# Mutations in a minibinder against a DUF460 domain-containing protein

A phenylalanine near the target's C terminus offers an aromatic ring at one edge of a largely helical site, where aliphatic side chains lie among lysines and arginines. The target is a DUF460 domain-containing protein, possibly a single domain of it, and the binder is a 69-residue minibinder. All structures and mutational effects here were computed by prediction, and none was measured.

Target sequence: MKVIVGIDPGIITAISIIDINGNFVALESRRHFSKENIIEYLSRYGEPIIISCDVSNPPRLVKKISSTFNSRLILPSKNMTTKKKMKLVKRFEKMIKNKHERDALASAIFAYHKVLPLLRRIDKVVRENEKKEEIKAIAIKKKNIGNIKQLIENLEEFKN

Starting binder: SRIRQRRYERIATLFVLLSDIEEEYEEAEGELSEEEAREFEEMMDEIERVIRRLVRELDELEERERRRQ

Folding the sequences together gives this model.
């Protein structure tokens, strides 16, 4: 199962997990939640393809977890406000036990919304099966190209 | 399996390319000439046609493999 992960690091660290369809999977918070324990915890649920945080410049811990899973790190352009986070998690409020879990879940949902247009395009064309989930995971991990010359070169490679 | 993985990679790359072009189109909306807008739309349509062809070919390959089992 491919998953999207939100991390709220601190003395109390919270981890949120949703699937690539935006469904709730897990929400956990622990005092002194070590990197090694976070990696073990995430590995029980599937393959993290996205790691996210609610700040634009997260602690090194978040970056290390992202690289460990070869996941895409998705961050907001600016630190998320409490108001924005509360709005994002409104439909899951009964699952949330504390503010750290709220912030972690808001991060995962934010990341899901960032990739949702891409996922919807894939859904329209690729029928439901294992290949669709794999194609989505590959697409999510690719970086933006952003250069018109590069875009044209890529298109020419695939016309043949 | 290696052939399938290469096909998945090509399809995923084209979806990302389409997404990138759409972002540029939306960011430039209102500043584009009619010709520039048409060029973006034609490029997006061409990419979408290639994606649909590759997905169809992959579906057919998997169907043939399924029938031989």

In the starting model, the binder's first helix ran across target residues including Arg121, Ile135, Ala139 and Phe158, while its second helix reached Val125, Lys131 and Leu155. Below, residues numbered above 100 belong to the target and the rest to the binder. Each step was made on the reference, the best design up to that point, and compared with it.

## Step 1: p.Val55Leu

The mutation p.Val55Leu was predicted to strengthen binding and became part of the reference. On the second helix, valine had touched both Val125 and Val126. Leucine kept Val126, while the binder's Glu48 came against Val125. Leucine's longer reach and greater preference for helices may suit this hydrophobic spot.

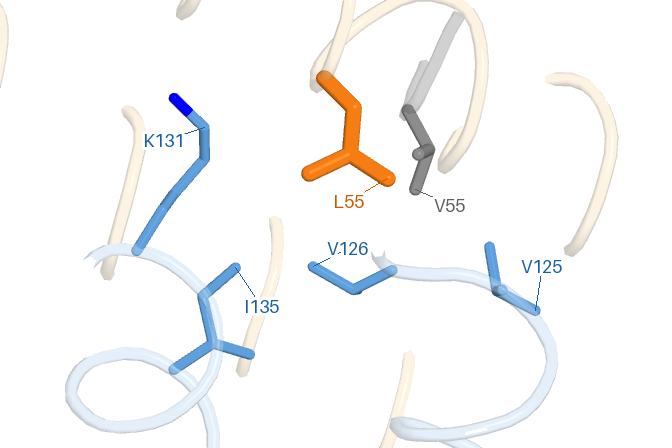
The p.Val55Leu site near Val125 and Val126, with the old side chain gray, the new one orange and target residues blue. In every panel, a dashed line is a polar contact in that particular model; the text follows the consensus of the predictions, so the two can differ.

## Step 2: p.Ala12Pro, p.Phe15Gln, p.Arg53Glu

Together, p.Ala12Pro, p.Phe15Gln and p.Arg53Glu scored far below the reference and were discarded. Ala12 had nestled against Ile138, Ala139 and Lys142, Phe15 had spanned Arg121, Ile122, Val125, Val126 and Ile135, and Arg53 had only grazed Phe158. The variant could not be placed reliably. Proline disrupts helices and glutamine is a poor partner for a hydrophobic patch, so either could have contributed.

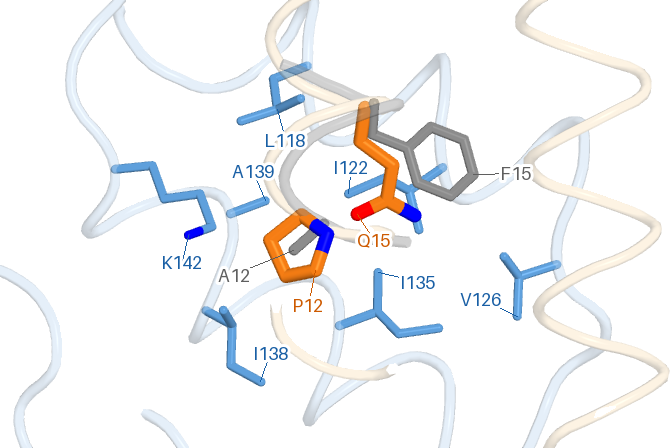
The p.Phe15Gln and p.Ala12Pro mutations, laid onto the earlier pose, near Ile122, Val126, Ile135 and Ala139.

## Step 3: p.Leu14Ile, p.Glu22Asp

Combining p.Leu14Ile with p.Glu22Asp was predicted to weaken binding greatly, so neither was kept. Isoleucine retained leucine's contact with Phe158 and added Leu155, and aspartate preserved the salt bridge to Arg121. The contacts therefore did not explain the drop, although both replacements favor helices less than the originals.

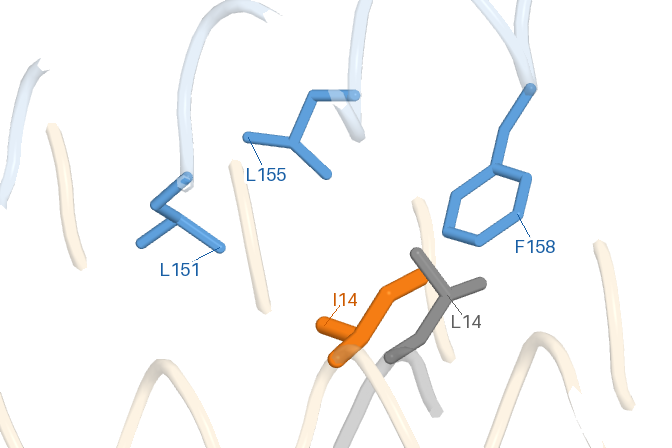
The p.Leu14Ile site beside Leu151, Leu155 and Phe158.

## Step 4: p.Ser19Thr, p.Glu46Asp, p.Ile47Val

The variant carrying p.Ser19Thr, p.Glu46Asp and p.Ile47Val scored below the reference and was dropped. Threonine rested against Pro117 and Leu118, where serine had only brushed Leu118. Asp46 formed a salt bridge with Lys159 but lost Leu155, which Val47 still touched. Shortening adjacent side chains may have left Leu155 less well covered.

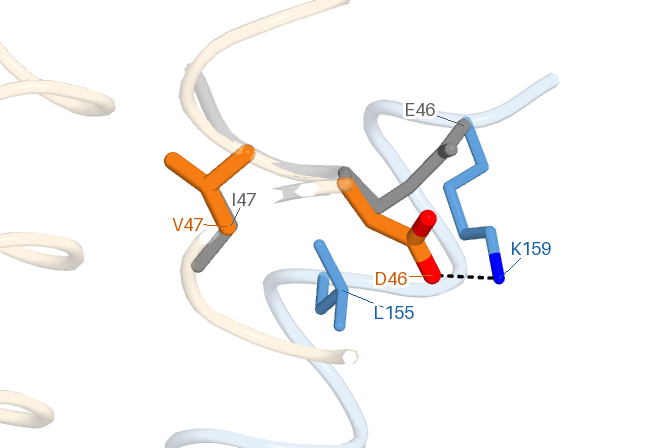
The p.Glu46Asp and p.Ile47Val sites facing Leu155 and Lys159.

## Step 5: p.Ala12Tyr, p.Leu14Ala

With p.Ala12Tyr and p.Leu14Ala, predicted binding diminished sharply, and the reference stood. No dependable bound arrangement emerged. Tyrosine was probably too bulky for alanine's place against Ile138 and Ala139, while the change at position 14 removed most of the side chain that had met Phe158.

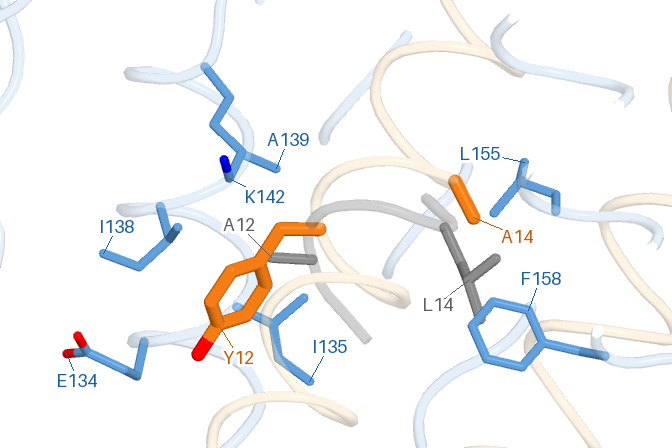
The p.Ala12Tyr and p.Leu14Ala sites with Ile138, Ala139, Lys142 and Phe158.

## Step 6: p.Arg10Lys, p.Leu14Ala

Pairing p.Arg10Lys with p.Leu14Ala also scored far below the reference and was set aside. Both positions still touched Phe158, but Glu48 lost Val125. Because lysine preserves arginine's charge, the smaller hydrophobic surface of alanine was the likelier cause, though it was never tested alone.

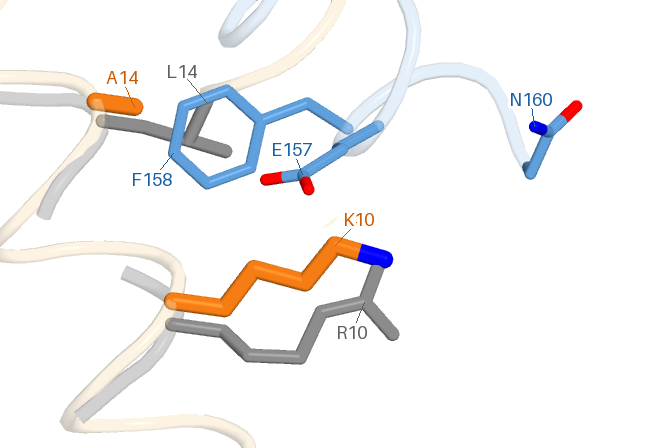
The p.Arg10Lys and p.Leu14Ala sites near Glu157, Phe158 and Asn160.

## Step 7: p.Thr13Tyr, p.Phe15Tyr, p.Glu46Trp

Introducing p.Thr13Tyr, p.Phe15Tyr and p.Glu46Trp was predicted to weaken binding severely, and none was retained. Thr13 had hydrogen-bonded to Lys142, Phe15 had filled the patch around Ile122, and Glu46 had lain against Leu155 and Lys159. The variant's position on the target was uncertain. Crowding by the new rings, or burial of a hydroxyl at position 15, could account for this.

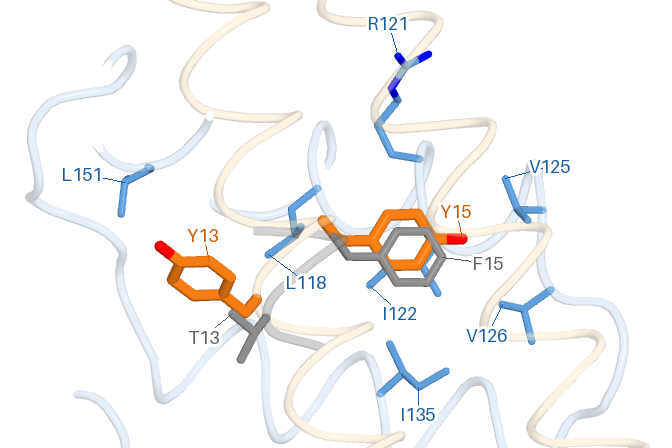
The p.Phe15Tyr and p.Thr13Tyr sites with Ile122, Val125, Val126, Ile135 and Leu151.

## Step 8: p.Glu22Ala, p.Glu24Gln

The pair p.Glu22Ala and p.Glu24Gln was predicted to boost binding and entered the reference. Alanine gave up the salt bridge to Arg121. Glu24 had scarcely reached Ile148, whereas glutamine hydrogen-bonded to the backbone of Gly146, and the binder's Val16 gained Leu118. Unlike a carboxylate, an amide can donate a hydrogen bond to a backbone carbonyl, which may have helped.

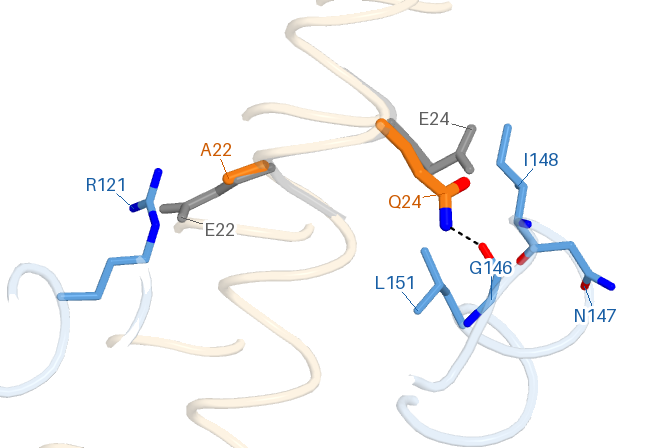
The p.Glu24Gln and p.Glu22Ala sites with Arg121, Gly146 and Ile148.

## Step 9: p.Leu14Phe, p.Asp59Leu

A design with p.Leu14Phe and p.Asp59Leu scored below the reference and went no further. Phenylalanine touched Leu155 as well as Phe158, but Leu59 lost aspartate's salt bridge to Lys131 and only skimmed Asn129. The binder's Asp20 also lost a hydrogen bond to the Ile145 backbone. Removing an acid from beside a lysine was a plausible cost.

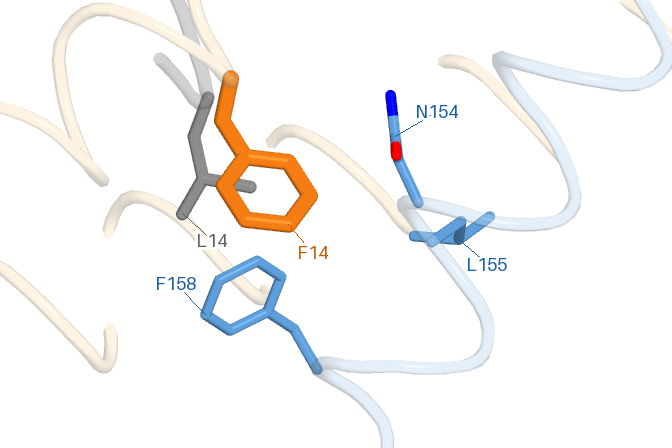
The p.Leu14Phe site beside Asn154, Leu155 and Phe158.

## Step 10: p.Ala22Glu, p.Glu48Asp

The reversion p.Ala22Glu, made with p.Glu48Asp, was predicted to diminish binding and was not adopted. The Arg121 salt bridge returned, but the shorter Asp48 hardly reached Val125, and Leu17 lost Ile145. Together with step 8, this suggested that the bridge was dispensable.

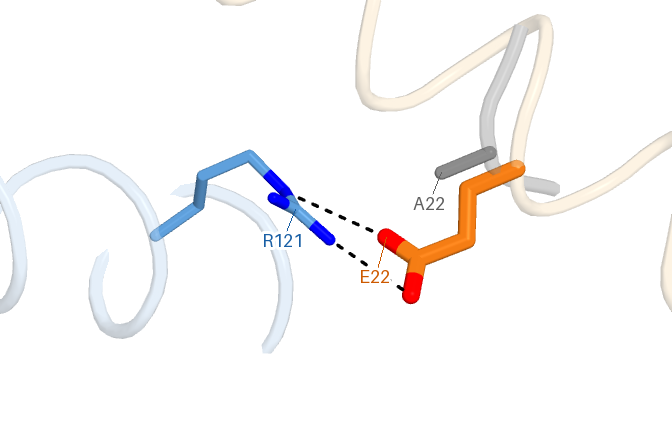
The p.Ala22Glu site opposite Arg121.

## Step 11: p.Leu14Phe, p.Arg52Val

Predicted binding was essentially unchanged by p.Leu14Phe with p.Arg52Val, and the reference stayed. Phenylalanine maintained the Phe158 contact, while valine largely withdrew from Val125, which arginine had touched. Unless the effects cancelled, position 14 tolerated an aromatic ring, which points toward p.Asp59Leu as the liability in step 9.

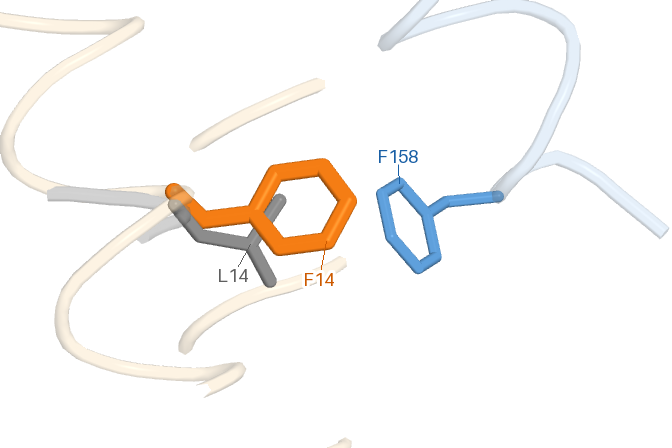
The p.Leu14Phe site next to Phe158.

## Step 12: p.Ala12Val, p.Leu18Gln

The mutations p.Ala12Val and p.Leu18Gln scored far below the reference and were abandoned. Valine added Ile135 to alanine's partners, and glutamine stayed against Arg121. However, Ile11 lost Ile135 and Val16 lost Leu118 and Lys142, while Ile21 and Met43 gained Ile152. Extra bulk at position 12 may have displaced the helix, although the more polar residue 18 could share responsibility.

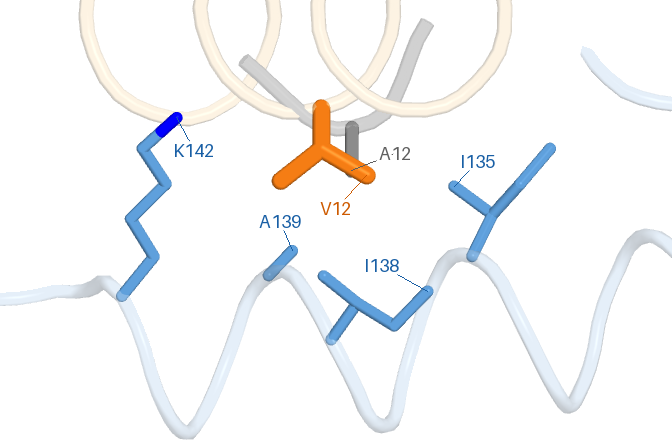
The p.Ala12Val site among Ile135, Ile138, Ala139 and Lys142.

## Step 13: p.Met43Val

Alone, p.Met43Val scored about level with the reference and was not carried forward. Methionine had touched Leu155, whereas valine had no consistent partner on the target. That methionine contact apparently contributed little.

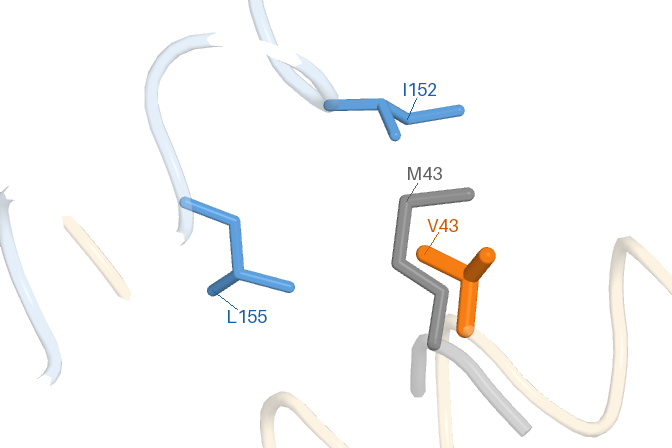
The p.Met43Val site near Ile152 and Leu155.

## Step 14: p.Leu58Ile

The single mutation p.Leu58Ile was predicted to weaken binding, so leucine remained. It had lain against Lys131, which isoleucine only grazed, and Val16 also lost Lys142. A lysine's hydrocarbon stem offers a packing surface, and isoleucine, branching closer to the backbone, probably reached it less well.

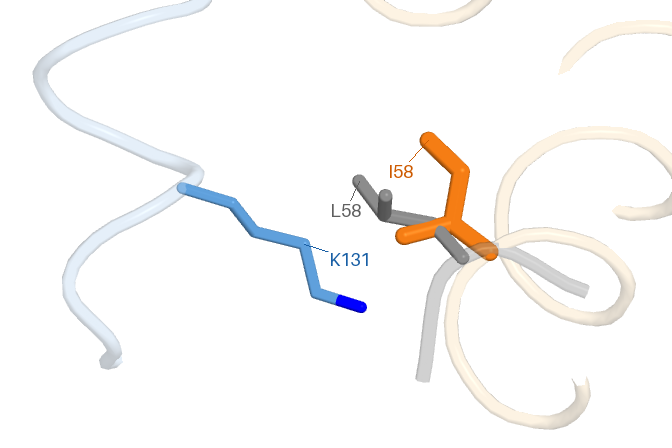
The p.Leu58Ile site beside Lys131.

## Step 15: p.Phe15Met, p.Leu18Tyr

Making p.Phe15Met and p.Leu18Tyr together put the score below the reference, and both were left out. Methionine held Arg121, Ile122 and Val125 but lost Val126 and Ile135, while tyrosine stayed against Arg121. Glu26 gained a salt bridge to Arg121, but the binder's hydrogen bonds to the Ile145 and Gly146 backbone disappeared. A flexible chain seemed to fill this broad patch less completely than a phenyl ring.

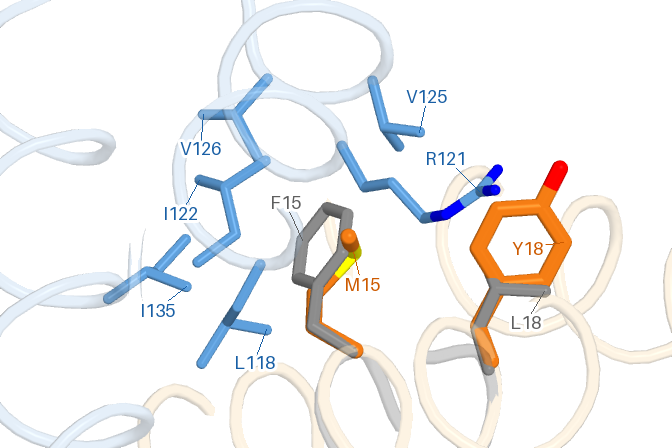
The p.Phe15Met and p.Leu18Tyr sites with Arg121, Ile122, Val125, Val126 and Ile135.

## Step 16: p.Ser19Asn, p.Phe40Tyr, p.Met43Leu

The combination of p.Ser19Asn, p.Phe40Tyr and p.Met43Leu scored above the reference and replaced it. Asparagine added Arg121 to serine's contact with Leu118, Tyr40 let go of Ile148, and Leu43 met Ile152 in place of Leu155. Elsewhere, Leu17 gained Ile148, Val50 met Phe158, and Arg53 hydrogen-bonded to the Phe158 backbone, while Asp20 lost its bond to Ile145. The helices may have settled more favorably, but no single mutation could be credited.

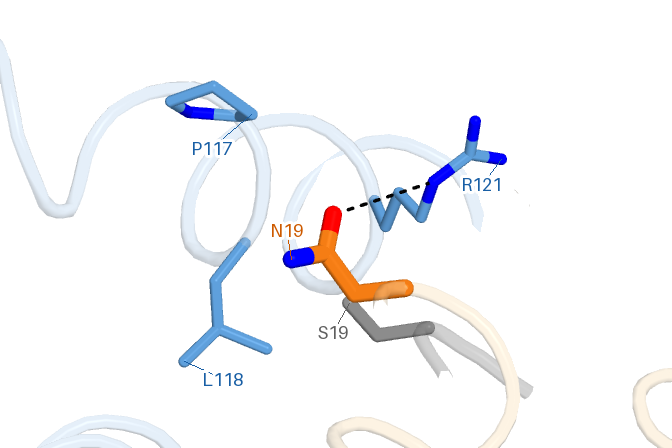
The p.Ser19Asn site near Pro117, Leu118 and Arg121.

## Step 17: p.Val16Phe, p.Glu48Met

Adding p.Val16Phe and p.Glu48Met was predicted to diminish binding, and neither was kept. Valine had sat among Leu118, Ala139 and Ile145, whereas phenylalanine lay along the loop from Lys142 to Ile145. Methionine preserved the Val125 contact, but Leu17 lost Ile148 and Arg53 lost its backbone hydrogen bond. The ring was perhaps too large for valine's niche.

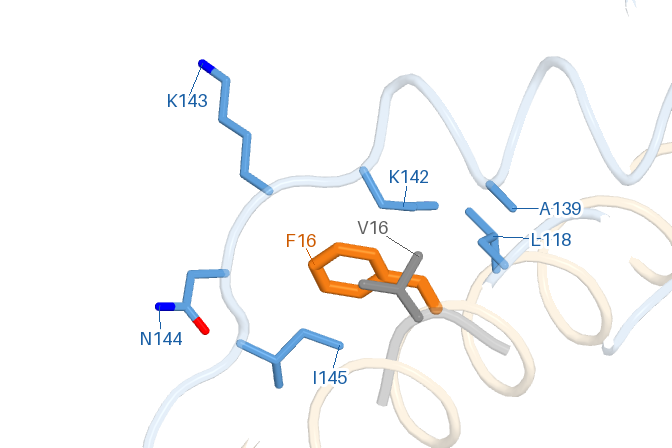
The p.Val16Phe site with Leu118, Ala139 and the loop from Lys142 to Ile145.

## The final design

The best design came from step 16 and carried p.Ser19Asn, p.Glu22Ala, p.Glu24Gln, p.Phe40Tyr, p.Met43Leu and p.Val55Leu. It scored far above the starting binder, with a confidently predicted interface.

Final binder: SRIRQRRYERIATLFVLLNDIAEQYEEAEGELSEEEAREYEELMDEIERVIRRLLRELDELEERERRRQ

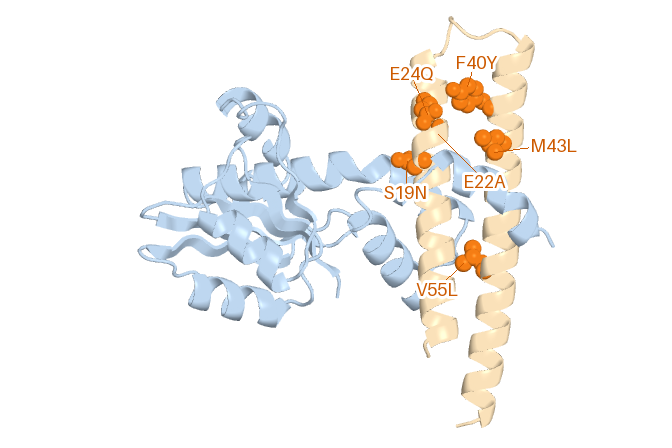
The whole final complex, with the target pale blue, the binder pale orange and side chains that differ from the start as orange spheres.

## What the target wants from a binder

The predictions favored a closely fitted first helix: a small alanine at 12 against Ile138 and Ala139, phenylalanine at 15 across Ile122, Val125, Val126 and Ile135, and a compact valine at 16. Position 14 suited leucine, or apparently phenylalanine, beside Phe158, and Leu17 covered Ile145, Ile148 and Ile152. Most of these preferences were inferred from combined mutations.

On the second helix, single mutations supported leucine over valine at 55, beside Val126, and over isoleucine at 58, beside Lys131. The predictions also favored keeping Asp59 near Arg127 and Lys131, and Ile47 against Leu155. Alanine at 22 with glutamine at 24 was preferred to the original glutamates, and Asn19, Tyr40 and Leu43 were favored as a set.

The changes to avoid, on these predictions, were proline or added bulk at 12, alanine or isoleucine at 14, polar groups or methionine at 15, and an aromatic ring at 16. Additional contacts or salt bridges did not by themselves signal stronger predicted binding.